User: Which surface of the target, a cupin type-2 domain-containing protein, does this 69-residue minibinder cover?

Target: MAKNEEEVKNSPFGFGESNDAFAKYFTGESYLNPLANKANCNIANVNFKPGCINNWHEHTVPQILICVAGKGWVQEEGKPAHKMTPGDVNVVAPNTKHWHGAAKDSWFAHLSVMADTDKAKTTWYEPVDPDYYDSLK

Starting binder: SEEAEELMRAVSEGRPFEIAFHLVKIAEAAGKDPTQLTQEEIKEVLRKRFPGNEELIDELARIQAFFQQ

Here is the predicted structure of the unmutated complex.
């Protein structure tokens, strides 16, 4: 049974709508609730169904991930994956290859905060190795 | 144009998913993957589609920030 569904769906940051238009490089299902897109800053709440993760990617600006519900993973290239639970904050430095998403047994919600959005560019790479992902506890 | 008027309405009503749907179609028709473009690169694509409509172009290009997920 998938954990934390109610916590994610009922969070004060909103569940939003299917992320299909924005999630070309995701595996699984995610939902995005836009919160702010002003002052050269973007804030969205992104909700991942269990097992949903994005491909390896990097941004030319920093990305701040704030876990608000559930359980997920963030991994920077060359480092072990790092668990995220509610209240955890992870700052990904510019030009850092990484991925993030839900644990295989849990829904996951995080705020994404991006500054300098007028300069931002994302480069998407390959999917995460599914055997490595499946090994994460 | 009718397309421009509908998109400006989506901007004014705060309908980013409708904007994103149309932007993806416009960019793909131009041979571009909008998930990997900067806002300025998206504006260049949009200027070909909506020449002279800089307000619309600027507003549509800002949706790019949501592709950074």
């Amino acid at each position: 049974m998938a954990k934390n569904e109610e916590e994610v769906k009922n969070s004060p940051f909103g569940f939003g709508e299917s992320n299909d238009a924005f999630a070309k490089y995701f595996t699984g299902e995610s939902y995005l609730n836009p919160l702010a897109n002003k002052a050269n800053c973007n804030i969205a709440n992104v909700n991942f169904k269990p097992g949903c993760i994005n491909n390896w990617h990097e941004h030319t600006v920093p990305q701040i991930l704030i876990c608000v519900a559930g359980k997920g993973w963030v991994q920077e290239e060359g480092k072990p994956a790092h668990k995220m639970t509610p209240g955890d904050v992870n700052v990904v430095a510019p030009n850092t290859k990484h991925w993030h998403g839900a644990a295989k047994d849990s829904w996951f919600a995080h705020l994404s905060v991006m500054a300098d959005t007028d300069k931002a560019k994302t480069t998407w790479y390959e999917p995460v190795d599914p055997d490595y992902y499946d090994s994460l506890k | 144009s009718e397309e421009a008027e509908e998109l400006m309405r989506a901007v004014s009503e705060g309908r980013p998913f409708e904007i994103a749907f149309h932007l993806v179609k416009i960019a793909e028709a131009a041979g571009k993957d909008p998930t990997q473009l900067t806002q300025e690169e998206i504006k260049e694509v949009l200027r070909k589609r909506f020449p002279g409509n800089e307000e619309l172009i600027d507003e549509l290009a800002r949706i790019q920030a949501f592709f950074q997920q």

Expert: It covers strands bearing target Leu32, Pro34, Met114 and Trp124, and loops bearing Asp20, Phe22 and Tyr25. All structures and binding outcomes here are computed, not measured.

User: The first step changes the binder by p.Phe17Lys, p.Thr35Ser and p.Ala65Leu. Phe17 rests on target Glu17, Phe22, Leu32 and Pro34, Thr35 grazes target Tyr25, and Ala65 meets target Asn42 and Thr117. Would binding suffer?

Expert: Yes, predicted binding suffers badly. No reliable pose emerges to explain why.

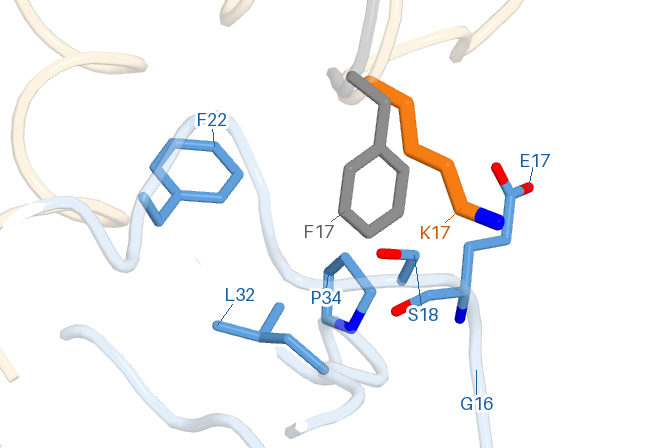
Binder p.Phe17Lys overlaid on the earlier pose, with the old side chain gray, the new orange, and target residues including Phe22 and Leu32 blue. Each close-up shows one of several predicted models, with close polar atoms joined by dashes; the text goes by what most predictions agree on, which may be fewer bonds.

User: Gln39 hydrogen-bonds to target Thr117's backbone, and Ile63 touches target Phe22. Do p.Gln39Tyr and p.Ile63Met improve on the start?

Expert: No, predicted binding declines sharply. Again the pose is uncertain, and neither substitution can be singled out.

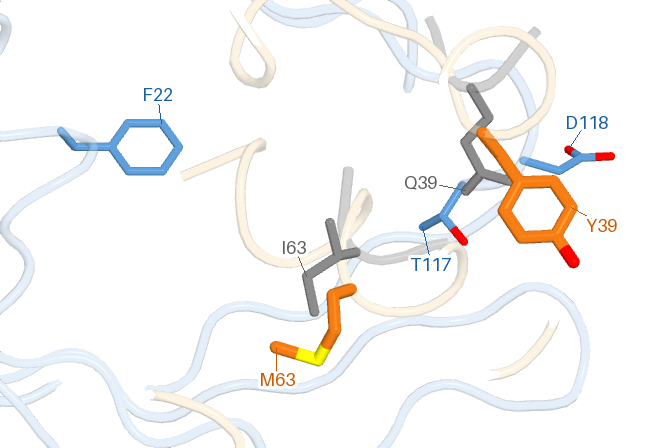
Binder p.Gln39Tyr and p.Ile63Met with target Phe22 and Thr117.

User: Pro16, in helix 2, touches target Pro34. Does combining p.Pro16Tyr, p.Phe17Lys and p.Ala65Leu lose affinity?

Expert: Yes, modelled affinity falls. Tyr16 keeps that contact, Leu65 adds target Ala120, and Lys17 forms a salt bridge with target Asp20. Here, those gains may not repay the lost aromatic packing.

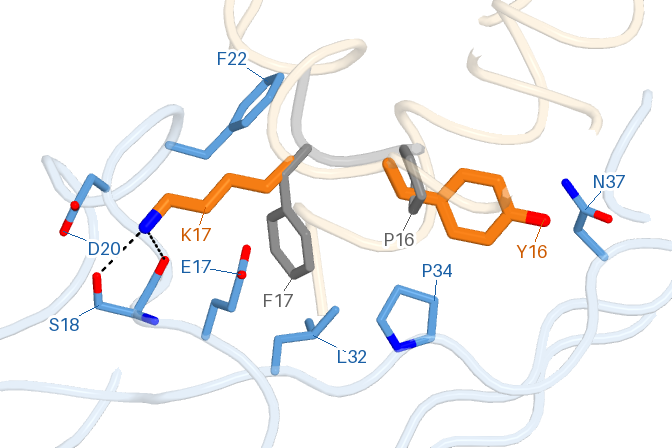
Binder p.Phe17Lys and p.Pro16Tyr with target Asp20, Phe22 and Pro34.

User: Loop residue Asp33 pairs with target Lys24 and hydrogen-bonds to Tyr25. Tighter or looser after p.Phe17Glu, p.Asp33Asn and p.Ala65Leu?

Expert: Much looser, by prediction. Asn33 loses both interactions, and the new glutamate sits near target Asp20, which probably repels it.

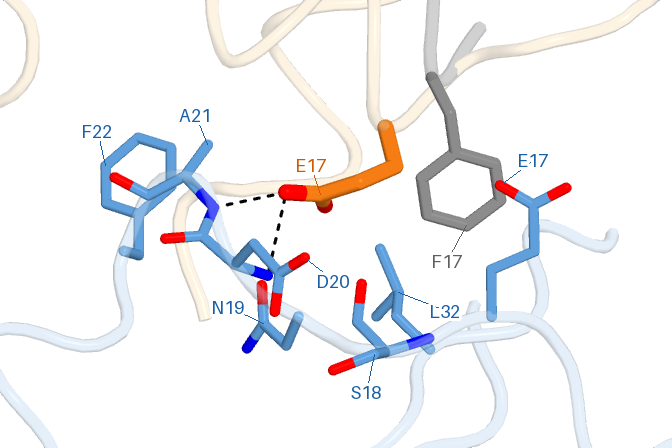
Binder p.Phe17Glu with target Asn19 and Asp20.

User: Val24 grazes target Ala21, while Gln68, in helix 4, touches target Met114 and Ala120 and hydrogen-bonds to Thr122. Tell me if p.Val24Leu, p.Thr35Ser and p.Gln68Phe compromise binding.

Expert: They don't; they strengthen predicted binding, and this becomes the current lead. Leu24 settles against target Ala21, and Phe68 against target Asn42, Met114, Thr117 and Ala120. Added nonpolar contact plausibly helps, though no substitution is tested alone.

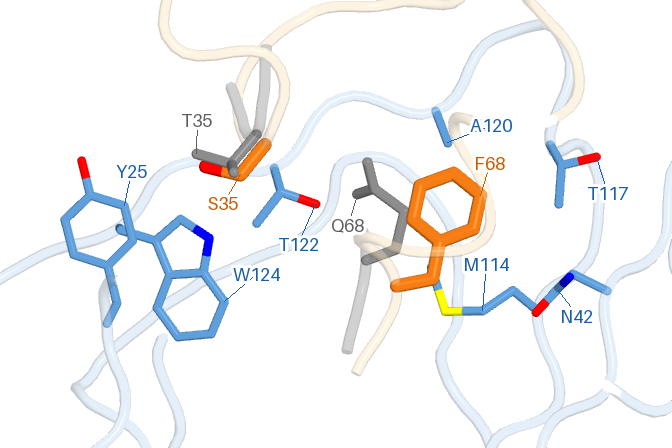
Binder p.Gln68Phe and p.Thr35Ser with target Tyr25, Met114 and Thr122.

User: Binder Phe17 and Ala20 both lean on target Phe22. Would binding suffer with p.Phe17Lys and p.Ala20Gly?

Expert: Yes, severely in the model. The pose shifts, and both positions lose their hold on that ring. Glycine may also destabilize helix 2.

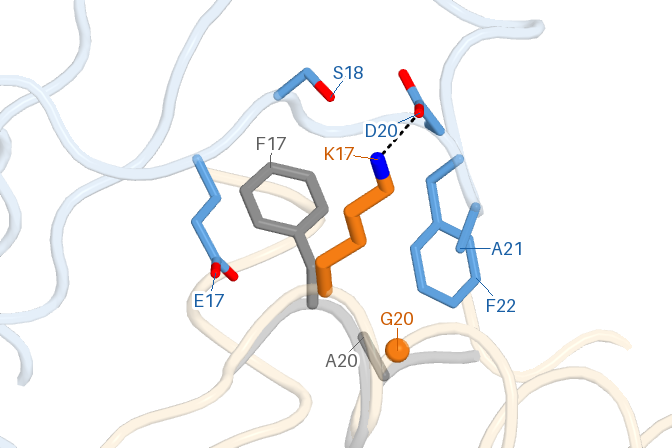
Binder p.Phe17Lys and p.Ala20Gly with target Asp20 and Phe22, the old binder overlaid on the new pose.

User: In the current lead, neither Pro16 nor Ala27 touches the target consistently. Do p.Pro16Tyr and p.Ala27Phe improve binding?

Expert: Yes, predicted binding improves, and both carry forward. Tyr16 lies against target Pro34, a pairing that often suits aromatic rings, and binder Glu59 gains a salt bridge to target Lys38. Phe27 makes no lasting target contact, so its role is unclear.

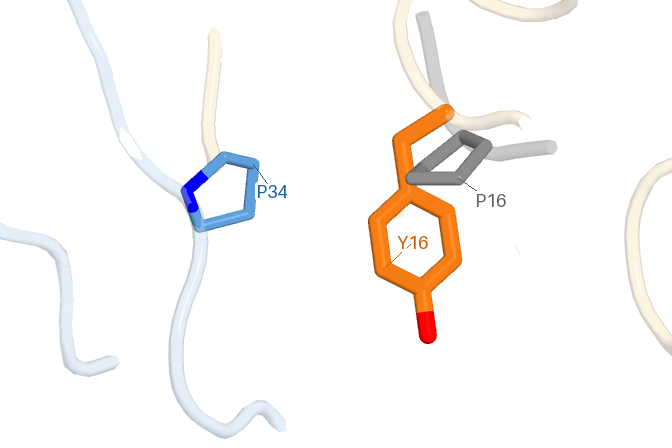
Binder p.Pro16Tyr with target Pro34.

User: Phe17 now covers target Glu17, Phe22 and Leu32, while Phe50 and Gln64 lack stable target partners. Do p.Phe17Lys, p.Phe50Leu and p.Gln64Ala cost affinity?

Expert: Yes, computed affinity drops steeply. Lys17 reaches target Asp20, but binder positions 17 and 21 both release target Phe22, a possible cause.

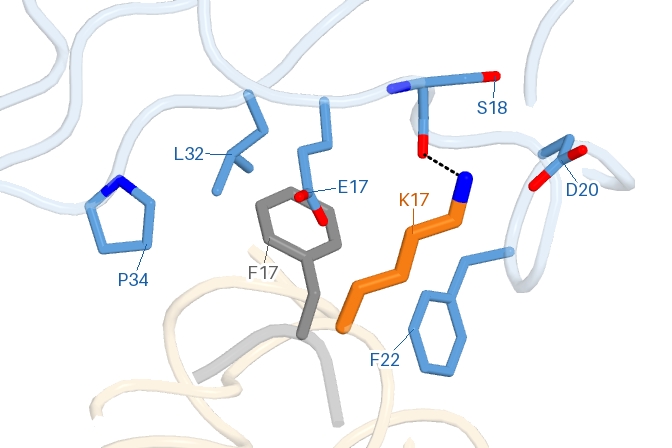
Binder p.Phe17Lys with target Ser18, Asp20 and Phe22.

User: Leu24 now touches target Phe22, and Ser35 skims target Tyr25 and Trp124. Tighter or looser after p.Phe17Lys, p.Leu24Gln and p.Ser35Ala?

Expert: Far looser, as modelled. Gln24 hydrogen-bonds to target Ala21's backbone and Ala35 meets target Tyr25, but helix 2 probably gives up too much nonpolar contact with target Phe22.

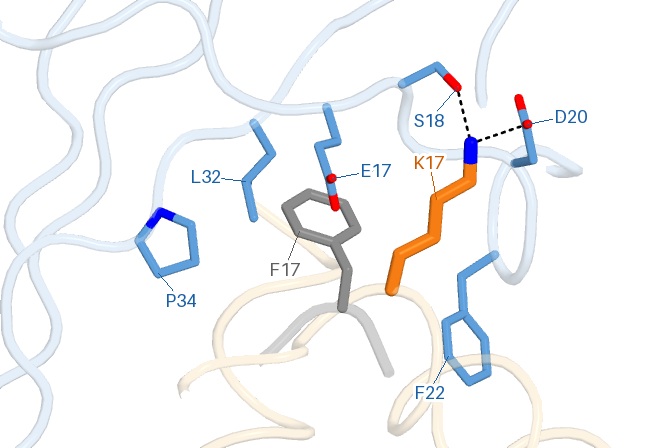
Binder p.Phe17Lys with target Asp20, Phe22 and Leu32.

User: Phe21 contacts target Ala21 and Phe22, and Phe66 contacts target Pro34, Ala36, Asn37 and Asn42. Tell me if p.Phe17Gln, p.Phe21Trp and p.Phe66Ser compromise binding.

Expert: Yes, predicted binding is heavily compromised. Gln17 and Trp21 miss target Phe22, and Ser66 seems too small to fill the space its predecessor leaves.

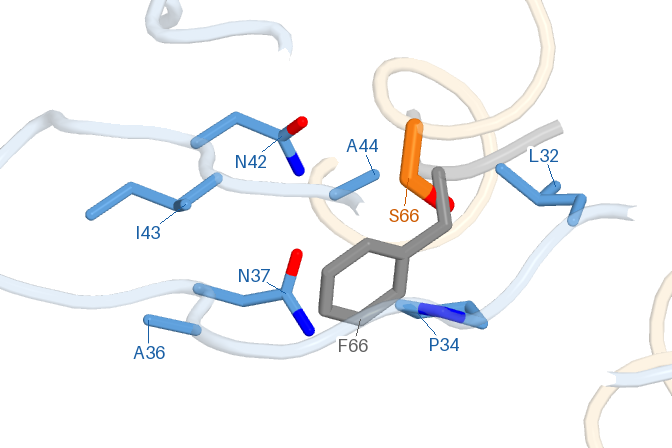
Binder p.Phe66Ser with target Pro34, Ala36 and Asn42.

User: Glu59 pairs with target Lys38. Would binding suffer with p.Phe17Arg and p.Glu59Tyr?

Expert: Yes, it is expected to suffer greatly. Arg17 pairs with target Asp20, but Tyr59 finds no partner. Trading one salt bridge for another apparently leaves the lost Phe17 packing uncompensated.

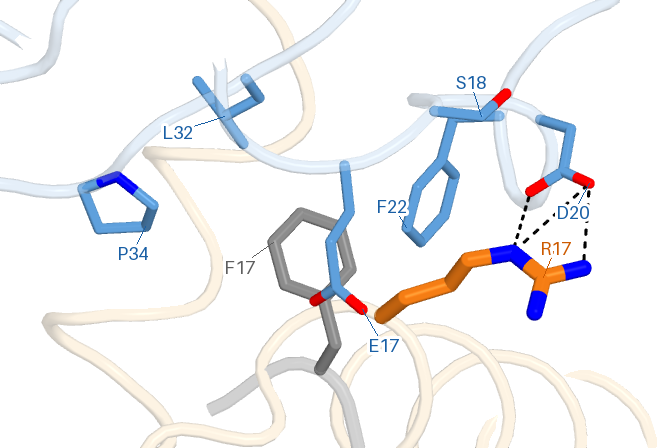
Binder p.Phe17Arg with target Glu17 and Asp20.

User: Phe17 and Phe68 both touch target Phe22 in the current lead, and Phe66 sits by target Pro34. Do p.Phe17Asn, p.Phe66Ile and p.Phe68Ile improve binding?

Expert: No, predicted binding declines drastically. Removing three rings may strip too much packing, but there is no dependable pose to check.

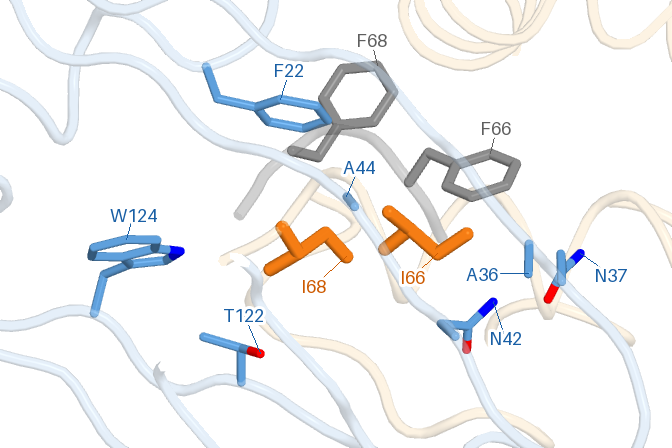
Binder p.Phe66Ile and p.Phe68Ile with target Phe22, Asn42 and Trp124.

User: This step keeps both of those neighbors of target Phe22 aromatic. Does the p.Phe17Tyr, p.Phe68Trp variant lose affinity?

Expert: Yes, much of the predicted affinity goes. Both rings still touch that residue, and Tyr17 adds hydrogen bonds to the target backbone at Glu17 and Leu32. The contacts don't explain so large a drop.

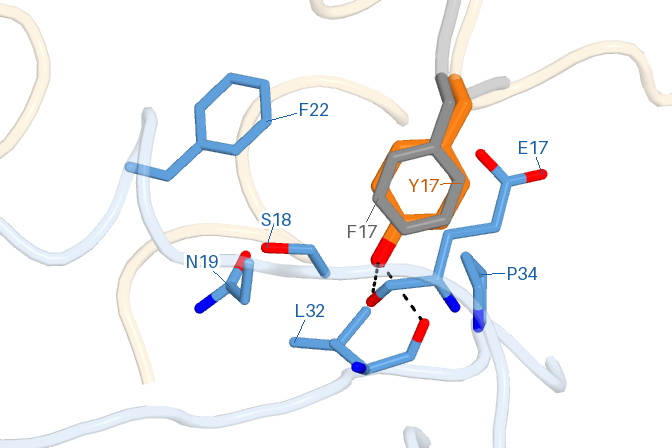
Binder p.Phe17Tyr with target Glu17, Phe22 and Leu32.

User: Phe21 and Leu24 press on target Phe22, and Thr38 on target Lys121. Tighter or looser after p.Phe21Gln, p.Leu24Lys and p.Thr38Asn?

Expert: Much looser in the model. Asn38 keeps its contact, but Gln21 and Lys24 hardly reach the target, suggesting that its Ala21 and Phe22 patch prefers nonpolar partners.

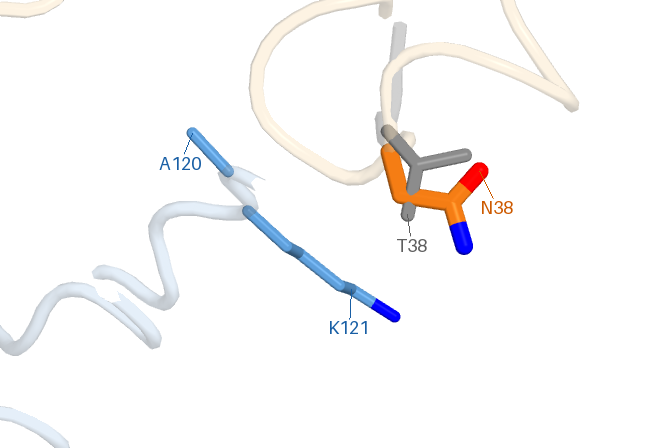
Binder p.Thr38Asn with target Ala120 and Lys121.

User: Ser35, Ile63 and Gln69 only brush the target, near its Tyr25, Asn37 and Ser112 respectively. Tell me if p.Ser35Leu, p.Ile63Thr and p.Gln69Ile compromise binding.

Expert: Yes, computed binding weakens greatly. Leu35 gains target Phe22 and Tyr25, and Ile69 gains target Phe26, Leu32 and Val46. However, binder Phe68 loses target Phe22, so the new packing may displace a more useful contact.

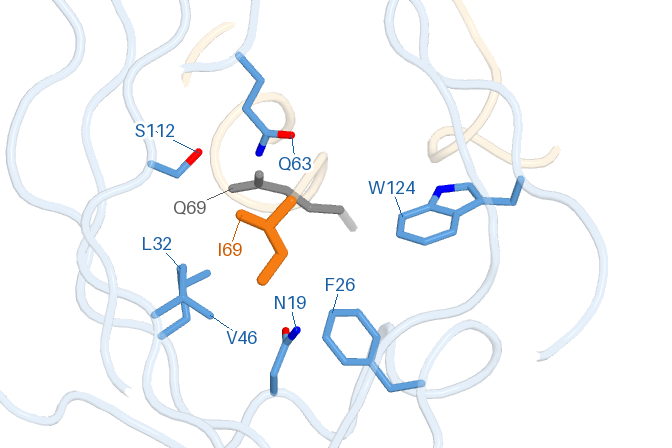
Binder p.Gln69Ile with target Phe26, Leu32 and Val46.

User: Glu13 has no regular target contact, Phe17 covers target Phe22 and Leu32, and Ala65 grazes target Asn42. Would binding suffer with p.Glu13Leu, p.Phe17Lys and p.Ala65Leu?

Expert: No, predicted binding actually improves, making this the current lead. Lys17 bonds to target Ser18 and Asp20, Leu65 nestles among target Asn42, Met114, Thr117 and Ala120, and Leu13 has no stable target partner.

The same Lys17 and Leu65 lose in the first and third steps, so context seems decisive. Leu65's reach to target Met114 may matter, as may Leu13 or the substitutions already carried forward.

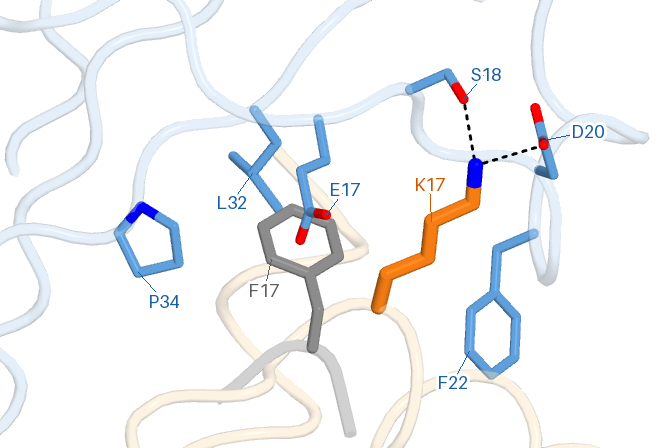
Binder p.Phe17Lys with target Glu17, Ser18 and Asp20.

User: Binder Pro34 skims target Phe22, and Gln36 shares a backbone hydrogen bond with target Thr122. Do p.Pro34Ile and p.Gln36Asn improve on the current lead?

Expert: No, predicted binding declines. Ile34 meets target Phe22, and Asn36 bonds to target Trp124's backbone, which binder Ser35 releases. Losing proline may loosen this loop.

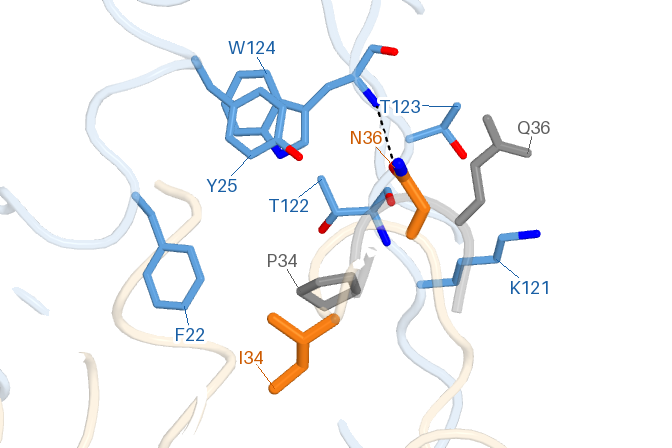
Binder p.Gln36Asn and p.Pro34Ile with target Phe22, Thr122 and Trp124.

User: Tyr16 touches target Pro34, Ser35 bonds to target Trp124, and Gln64 now meets target Phe22. Do p.Tyr16Phe, p.Ser35Ala and p.Gln64Ala cost affinity?

Expert: Yes, modelled affinity plunges. Phe16 keeps its contact, but Ala35 trades the hydrogen bond for contact with target Tyr25, and Ala64 falls out of reach. Those losses probably contribute.

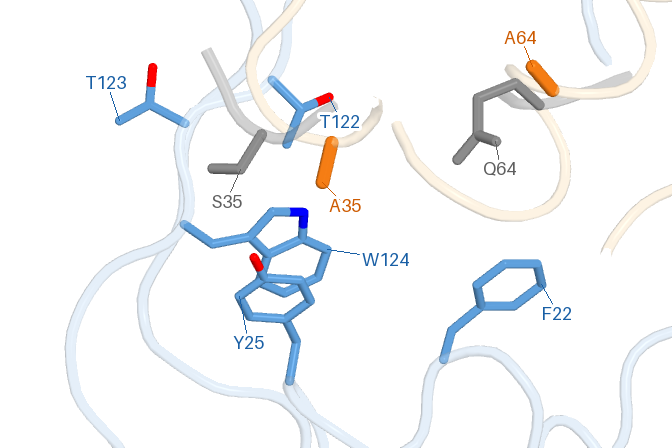
Binder p.Ser35Ala and p.Gln64Ala with target Phe22, Tyr25 and Trp124.

User: Asp33 still holds target Lys24 and Tyr25, and Phe66 spans target Pro34, Ala36, Asn37, Asn42 and Ala44. Tighter or looser after p.Asp33Asn and p.Phe66Ile?

Expert: Looser, by prediction. Asn33 keeps the hydrogen bond but loses the salt bridge, while Ile66 gains target Leu32 but loses Ala36, Asn37 and Ala44. Either change could be responsible.

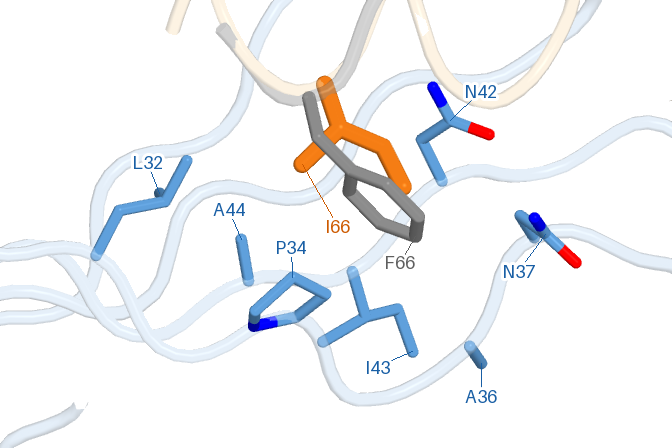
Binder p.Phe66Ile with target Leu32, Pro34 and Asn42.

User: Which design is best overall?

Expert: The sixteenth step's design, predicted to bind far better than the start, with a confidently modelled interface. It carries p.Glu13Leu, p.Pro16Tyr, p.Phe17Lys, p.Val24Leu, p.Ala27Phe, p.Thr35Ser, p.Ala65Leu and p.Gln68Phe.

Final binder: SEEAEELMRAVSLGRYKEIAFHLLKIFEAAGKDPSQLTQEEIKEVLRKRFPGNEELIDELARIQLFFFQ

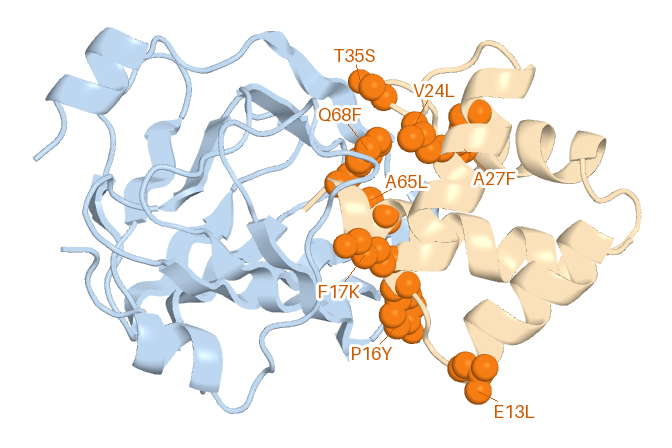
The final complex, with the target pale blue, the binder pale orange and side chains that differ from the start as orange spheres.

User: What does this target want from a binder?

Expert: The predictions favor nonpolar cover for target Phe22, supplied by binder Ala20, Leu24 and Phe68, with Phe21 alongside. They also favor aromatic rings at binder positions 16 and 66 against target Pro34, and leucine at 65 reaching target Met114.

Around that packing, they favor binder Asp33 and Glu59 facing target Lys24 and Lys38, and a binder loop whose Ser35 and Gln36 hydrogen-bond to the target backbone. Binder Lys17 complements target Asp20, but appears in only one winning combination.

They disfavor an acid at binder position 17, polar residues at 21 and 24, and smaller side chains at 66, though each is inferred from combined substitutions. Extra contacts alone do not guarantee better predicted binding.